# Editing a nanobody against a Kosakonia radicincitans DsbA family protein

The target is a DsbA family protein from Kosakonia radicincitans, or possibly one domain of it. Its site spans helices, loops and part of a strand, mixing hydrophobic side chains with polar and charged ones.

Target sequence: MDLYTEITCPWCFVGLHRLDKVLQERFPGVGADIHHHPVLLLPDAPAAGLFIPDLLRARYGVTDAKSAFARPDAEARASGFDLDLNRQRYAYPTPAAHAIILAARERGTQHQLAVAITDAYFLAARNIADAEILADVATACGFSRDEARTLALDPACHKQIEQEASSST

Starting binder, a 117-residue nanobody: QVQLQESGGGLVEAGGSLRLSCLGSGLISAFYSLGWFRQAPGKEREFVASIPTMYDVTNYADSVKGRFTISRDNAKNTVYLQMSSLKPEDTAVYYCAGEFGNGRRVWGQGTQVTVSS

Predicted complex (target, then binder):
Amino acid sequence: MDLYTEITCPWCFVGLHRLDKVLQERFPGVGADIHHHPVLLLPDAPAAGLFIPDLLRARYGVTDAKSAFARPDAEARASGFDLDLNRQRYAYPTPAAHAIILAARERGTQHQLAVAITDAYFLAARNIADAEILADVATACGFSRDEARTLALDPACHKQIEQEASSST
Amino acid sequence: QVQLQESGGGLVEAGGSLRLSCLGSGLISAFYSLGWFRQAPGKEREFVASIPTMYDVTNYADSVKGRFTISRDNAKNTVYLQMSSLKPEDTAVYYCAGEFGNGRRVWGQGTQVTVSS
């Protein structure tokens, strides 16, 4: 199974949790091989992130954020998750997060890490562009903090993610 | 190279409905935004509707508000344009378009919609 996801995309949060619910309920004990591939929707996002109210106004022409959030929030609730898109104020760049997720493939923890990073972003409003935040999350998924930090900051890893995201299109 | 292919065009009477589909050869969820444009004979291509990937924010040209609905089904890799209350002035070739986050655009080949009075 191949998943093409962007961490800061609300529909990816909904999709990952729906998939996991189906796998747990309908296919317990089946070890699905889930392969994550990066998608970059905001390649020009600054390191400090894009302030989401400004992003909605400037790039989407939206001054009422509630209308933009209503359907993803409702779809998550229908699946048993209390998503509140207003909780996260910033859309951060994602190459560092994707780099660690790519490296998690050989450790057998790639799907677990991708879900954990996505949860840290949406549910805990954490800065998933920050190498220390990524290291915190990655230690539960077979990484030392130093390994995760190194991958998050490595320019060659960022370039690889940009190349892989481009090849999906 | 990703390609977009429209379908669902045809001849319809005024007041009628059509549903256009746009299928991607590559993932449509990798586009920053997907949309529909149209071009009537002798006129410039004009914006009809758009749907971004990240947020549930649809945009419509004033001429189609309340009559057209854009939607997306990522599982089917398809974006739709549901057209209702069609008018003769809606007659055009309809194009699907995708825009990446870096501004690059991809266009479909178009599908003809003809609304008879």
């Amino acid at each position: 199974m191949d998943l093409y996801t962007e961490i800061t995309c609300p529909w990816c949060f909904v999709g990952l949790h729906r998939l996991d619910k189906v796998l747990q309920e309908r296919f317990p004990g089946v070890g699905a091989d889930i392969h994550h591939h990066p998608v970059l929707l905001l390649p020009d996002a600054p390191a400090a992130g894009l302030f989401i109210p400004d992003l909605l106004r400037a790039r989407y022409g939206v001054t009422d954020a509630k209308s933009a959030f209503a359907r993803p929030d409702a779809e998550a609730r229908a699946s048993g998750f209390d998503l509140d898109l207003n909780r996260q104020r910033y859309a951060y760049p994602t190459p560092a997060a994707h780099a660690i997720i790519l490296a998690a493939r050989e450790r057998g923890t790639q799907h677990q890490l991708a879900v954990a990073i996505t949860d840290a972003y949406f549910l805990a409003a954490r800065n998933i562009a920050d190498a220390e935040i990524l290291a915190d999350v990655a230690t539960a998924c077979g990484f030392s903090r130093d390994e995760a930090r190194t991958l998050a900051l490595d320019p060659a890893c960022h370039k690889q993610i940009e190349q892989e995201a481009s090849s999906s299109t | 190279q990703v390609q977009l292919q429209e379908s669902g065009g045809g001849l319809v009477e005024a007041g009628g409905s059509l549903r256009l589909s746009c299928l991607g050869s590559g993932l449509i969820s990798a586009f920053y935004s997907l949309g529909w444009f149209r071009q009537a004979p002798g006129k410039e291509r004009e914006f009809v509707a758009s749907i971004p990937t990240m947020y549930d924010v649809t945009n419509y040209a004033d001429s189609v508000k309340g009559r057209f609905t854009i939607s997306r089904d990522n599982a089917k890799n398809t974006v739709y344009l549901q057209m209702s209350s069609l008018k003769p002035e809606d007659t055009a070739v309809y194009y699907c378009a995708g825009e990446f986050g870096n501004g690059r655009r991809v266009w479909g080949q178009g599908t003809q919609v003809t609304v008879s009075s």

All structures and binding effects here are computed, not measured. Numbering is sequential along each chain and follows no antibody scheme. Each candidate is made from, and compared with, the best binder so far, called the parent; its edits carry forward only if it scores above that parent.

## P52V+V57N

P52V+V57N scores far below the parent. In the parent's CDR2, P52 rests on target Y60, and V57 on target V62 and A68. The candidate has no reliable pose, so the cost of placing polar asparagine against that nonpolar surface is only an inference.

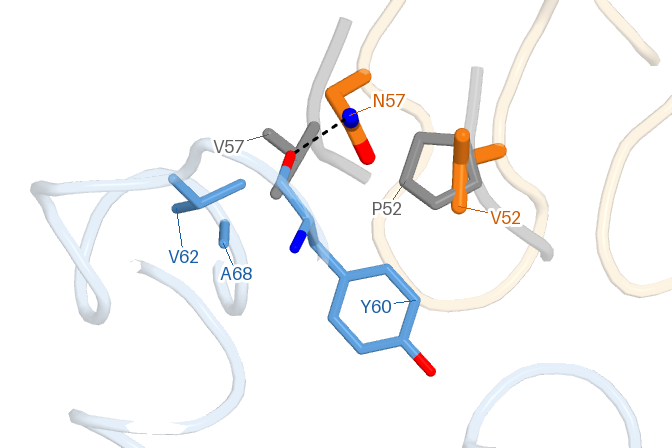
P52V+V57N near target Y60, V62 and A68, with old side chains gray, new ones orange and target residues blue. Each close-up shows one of several predicted models, with close polar atoms joined by dashes; the text counts only contacts that most of the models share.

## P52I+D56F+F100K

P52I+D56F+F100K scores below the parent. Binder positions 52 and 100 still meet target Y60 and T169, respectively. Position 56 exchanges a salt bridge with target R71 for packing against target W11, while binder V57 leaves target A68. The lost charge pair may contribute, but no edit is isolated.

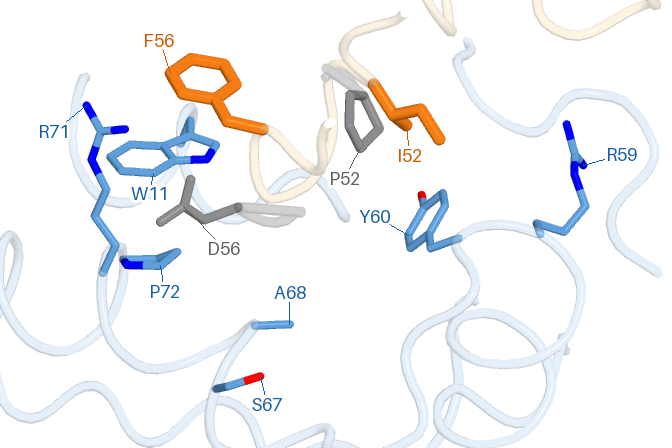
P52I+D56F with target W11, Y60, A68 and R71.

## P52W

Alone, P52W scores below the parent. Tryptophan keeps proline's contact with target Y60 and reaches target L55 and L56, but binder Y55 loses target Y60 and binder T53 loses target L41. The large ring appears to gain its contacts at its neighbors' expense.

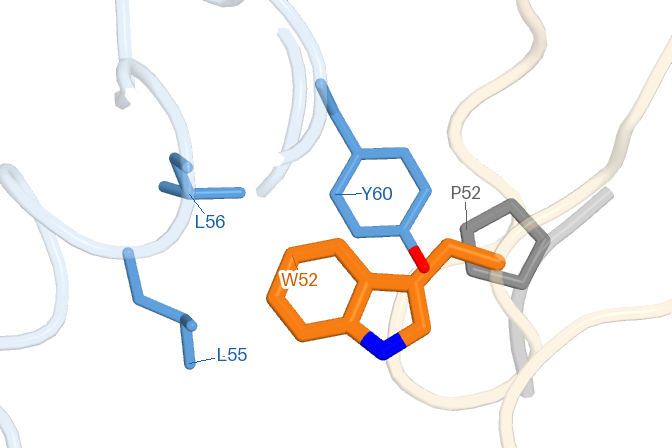
P52W beside target L55, L56 and Y60.

## T53S

The T53S candidate scores below the parent. Both side chains lie against target L41, so the contacts do not explain the drop. Threonine's extra methyl group may help shape CDR2.

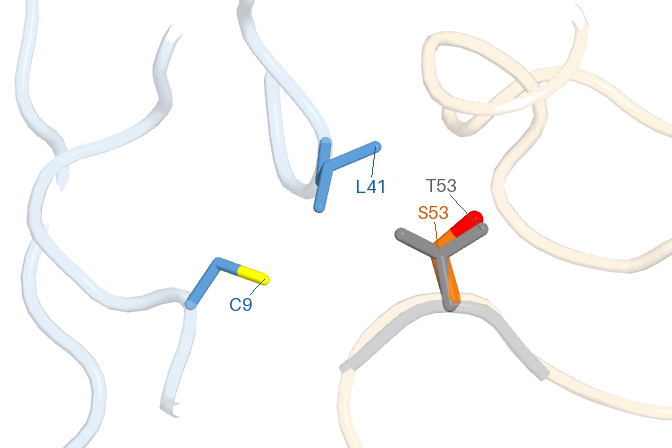
T53S with target C9 and L41.

## S29D+N59Q

With S29D+N59Q, the binder scores below the parent. CDR1 position 29 grazes target V39 and L41, adding target Y4 as aspartate, while CDR2 position 59 brushes target Y60 in either form. Such faint contacts leave the cause unclear.

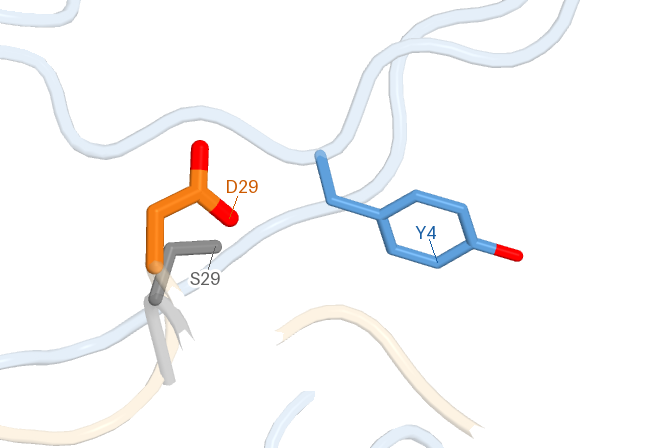
S29D near target Y4.

## L27V+Y32W

L27V+Y32W scores about level with the parent and is not kept. In CDR1, position 27 stays on target Y4. W32 retains tyrosine's packing against target L42, R59 and Y60 and adds target L41 and L55, but lacks the hydrogen bond to Y60. Gains and losses may cancel.

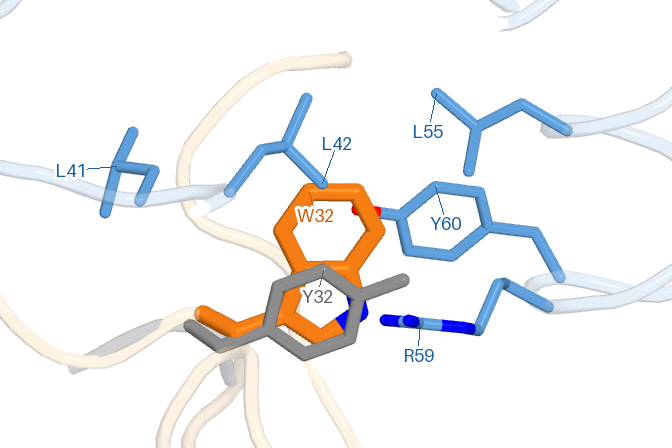
Y32W among target L41, L42, L55, R59 and Y60.

## Y55R+V57G

Y55R+V57G puts the candidate far below the parent. Binder Y55 ordinarily occupies a hydrophobic patch formed by target P10, L56, Y60 and F69, while binder V57 covers target V62 and A68. No dependable pose emerges. Plausibly, arginine's charge suits the patch poorly, and glycine removes packing and loosens the loop.

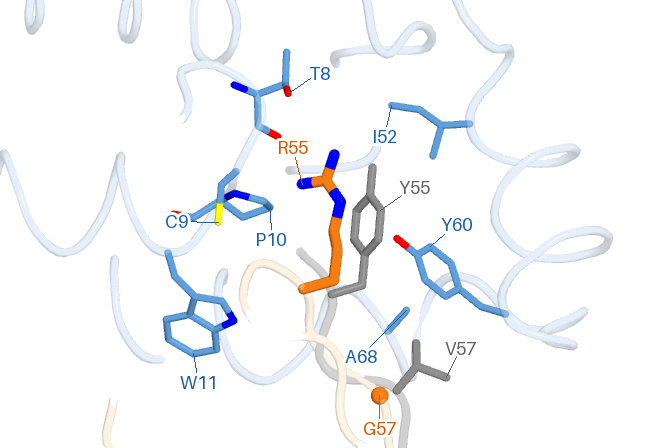
Y55R+V57G laid onto the parent's pose, near target P10, W11, Y60 and A68.

## Y32F

Y32F scores above the parent and replaces it. Phenylalanine keeps the packing against target L42, R59 and Y60 and adds target L41. A backbone hydrogen bond to target Y60 takes the place of tyrosine's bond. The hydroxyl appears dispensable beside these leucines.

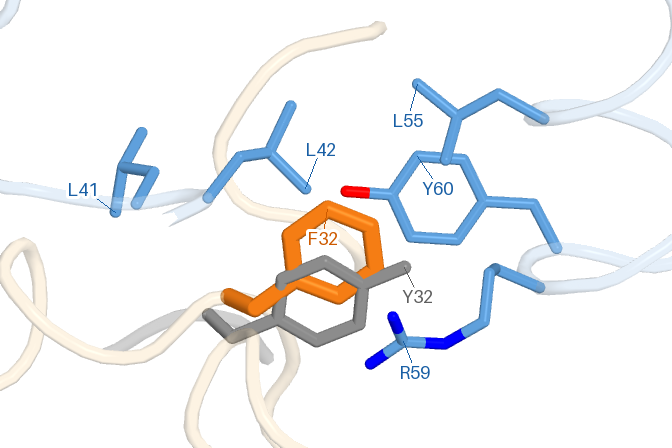
Y32F with target L41, L42, R59 and Y60.

## S29P+Y55F+N102S

S29P+Y55F+N102S scores far below the new parent. Before editing, binder S29 skims target V39 and L41, binder N102 skims target P43 and D44, and binder Y55 fills the hydrophobic patch. The candidate cannot be placed with confidence. Proline may distort CDR1, but the edits cannot be separated.

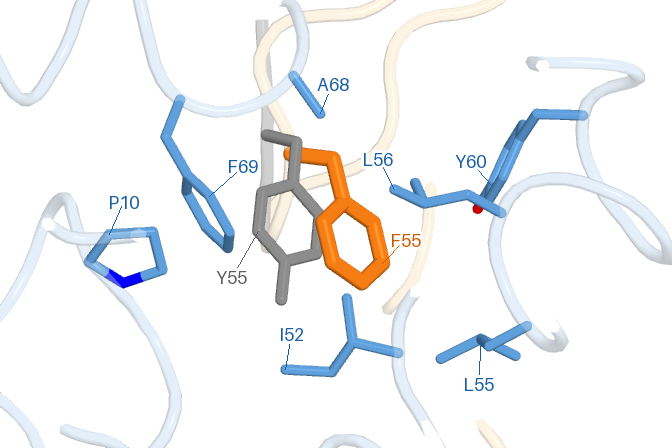
Y55F with target P10, L56, Y60 and F69.

## P52L+Y55W+G101S

The P52L+Y55W+G101S candidate scores above the parent, and all three edits carry forward. Binder L52 stays on target Y60. Binder W55 keeps target L56 and F69 and reaches target I52, giving up P10, Y60 and L85. In CDR3, S101 retains glycine's backbone hydrogen bond to target R59, adds a hydrogen bond to the backbone of target L41 and contacts target L42.

Elsewhere, binder T53 and M54 gain backbone hydrogen bonds to target W11, while binder F32 loses its contact with target R59 and its bond to target Y60. The new hydrogen bonds and the indole's fit may outweigh the losses, though credit belongs to the set.

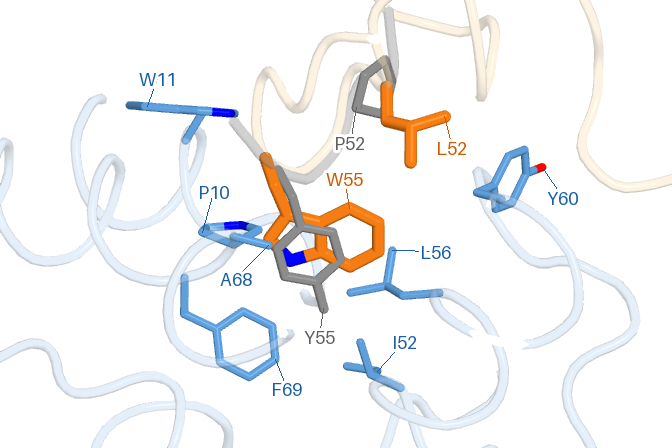
P52L+Y55W among target W11, I52, L56, Y60 and F69.

## T53S+W55Y

T53S+W55Y scores below the parent. Binder position 53 loses its backbone hydrogen bond to target W11, and the restored tyrosine trades target I52 for P10 and L85. Since T53S is unfavorable alone in the starting design, the drop does not establish that tryptophan is preferred.

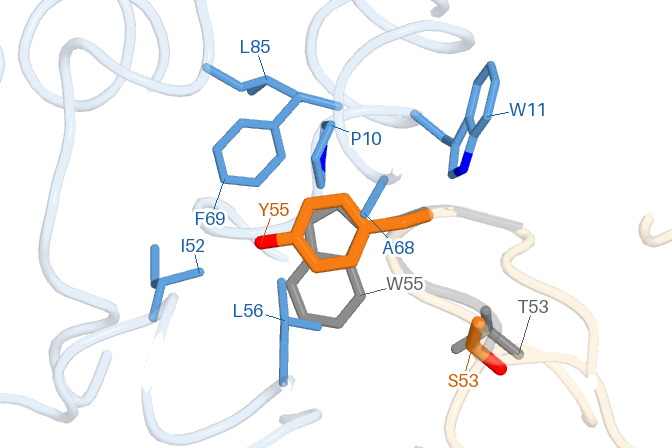
T53S+W55Y with target P10, W11, I52 and L85.

## N102D

N102D scores roughly even with the parent, which stays. Asparagine lightly touches target D44 and R59, and aspartate only D44. This CDR3 position seems too peripheral for the added charge to matter.

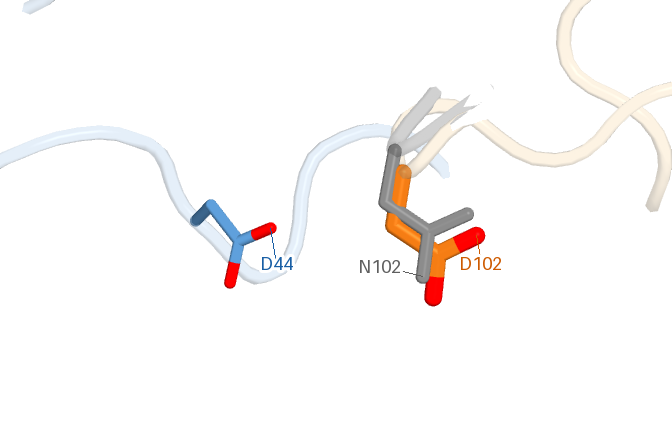
N102D beside target D44.

## F31L

F31L drops the binder below the parent. Either side chain only grazes target L41, but binder M54 loses contact with target L42. The ring may therefore act indirectly, by supporting the binding loops.

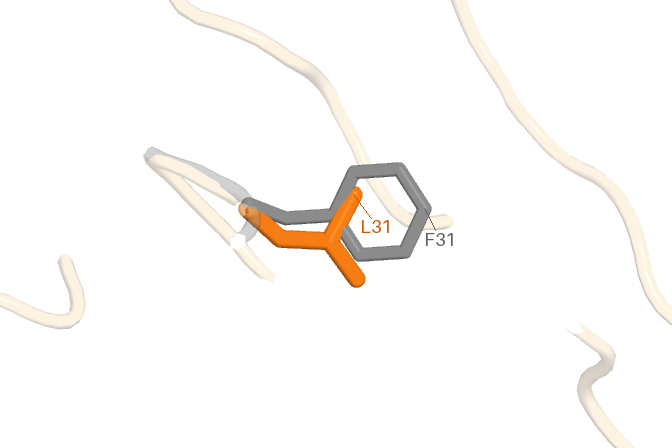
F31L, with no target residue close enough to be drawn.

## S29N+E99M+S101R

Together, S29N+E99M+S101R score far below the parent. Binder S29 and E99 make marginal contact with target L41 and R59, respectively, whereas binder S101 hydrogen bonds to both. The candidate yields no trustworthy pose. Arginine may not fit serine's space, and the added positive charge may be repelled by target R59.

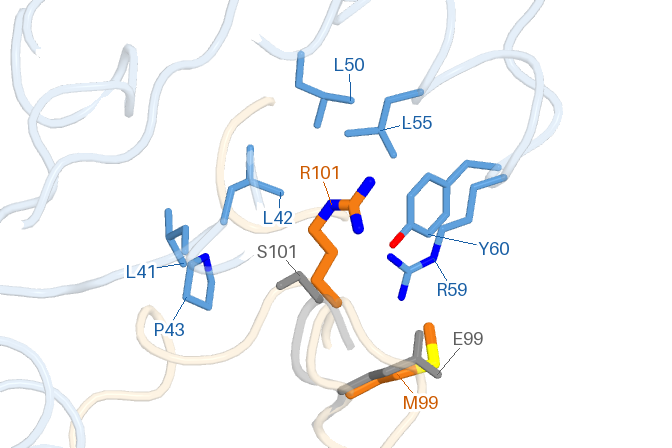
E99M+S101R laid onto the parent's pose, near target L41, L42 and R59.

## G26A+A30V+F32L

G26A+A30V+F32L scores far below the parent. The edited positions keep their partners: 26 brushes target S168, 30 meets target T169, and 32 lies on target L42 and Y60. Binder S101 loses its hydrogen bond to the backbone of target L41, which may explain only part of so large a drop.

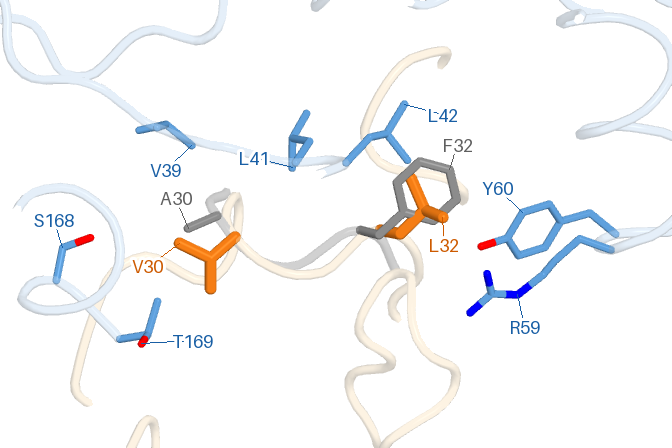
A30V+F32L with target L41, L42, Y60 and T169.

## I28L+F32M

I28L+F32M scores above the parent and is kept. Binder position 28 has no stable target contact in either form. M32 holds target L42 and Y60 and adds target L41. Binder L27 gains packing against target S168, while binder M54 loses target T8 and L42. Flexible methionine may follow this surface better than a ring does, although I28L could contribute by reshaping CDR1.

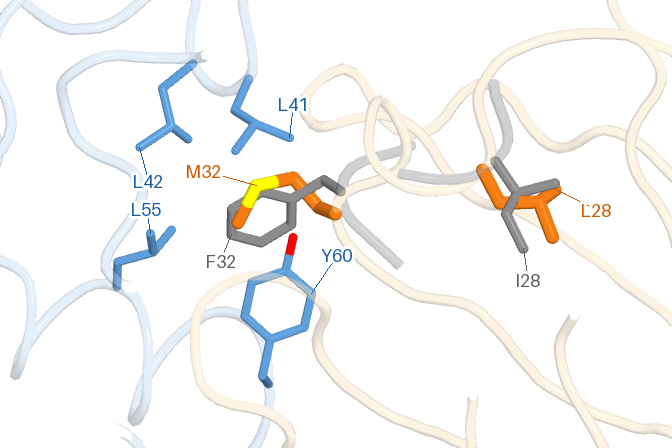
I28L+F32M with target L41, L42, L55 and Y60.

## The resulting design

The best design carries I28L+Y32M+P52L+Y55W+G101S relative to the start. It scores far above the starting nanobody, and its interface is predicted with confidence.

Final sequence: QVQLQESGGGLVEAGGSLRLSCLGSGLLSAFMSLGWFRQAPGKEREFVASILTMWDVTNYADSVKGRFTISRDNAKNTVYLQMSSLKPEDTAVYYCAGEFSNGRRVWGQGTQVTVSS

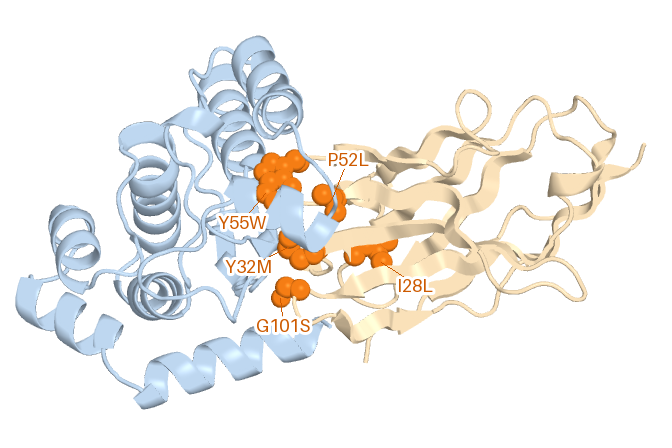
The whole final complex, with the target pale blue, the binder pale orange and side chains that differ from the start as orange spheres.

## What this target wants from a binder

The predictions favor hydrophobic side chains in CDR1 and CDR2. Binder M32 covers target L41, L42 and Y60, binder L52 also meets Y60, and binder M54 lies on target P10 and L41. Binder W55 spreads a large ring across target I52, L56 and F69, with binder V57 on target A68. Hydrophobicity alone is no guarantee, since leucine at 32 and phenylalanine at 55 both occur in combinations that score far below their parents.

Polar contacts surround this packing. The favored design has a small hydroxyl side chain at 101 bonded to the backbone of target L41, an acidic E99 paired with target R59, and CDR2 backbone hydrogen bonds to target W11 and R71. Binder V2, L27, A30 and F100 hold the target's end at S168 and T169.

The predictions disfavor tryptophan at binder position 52, serine at 53 and leucine at 31, each tested alone. Arginine at 55 or 101, asparagine or glycine at 57 and proline at 29 also warrant caution, although that evidence comes only from combined edits.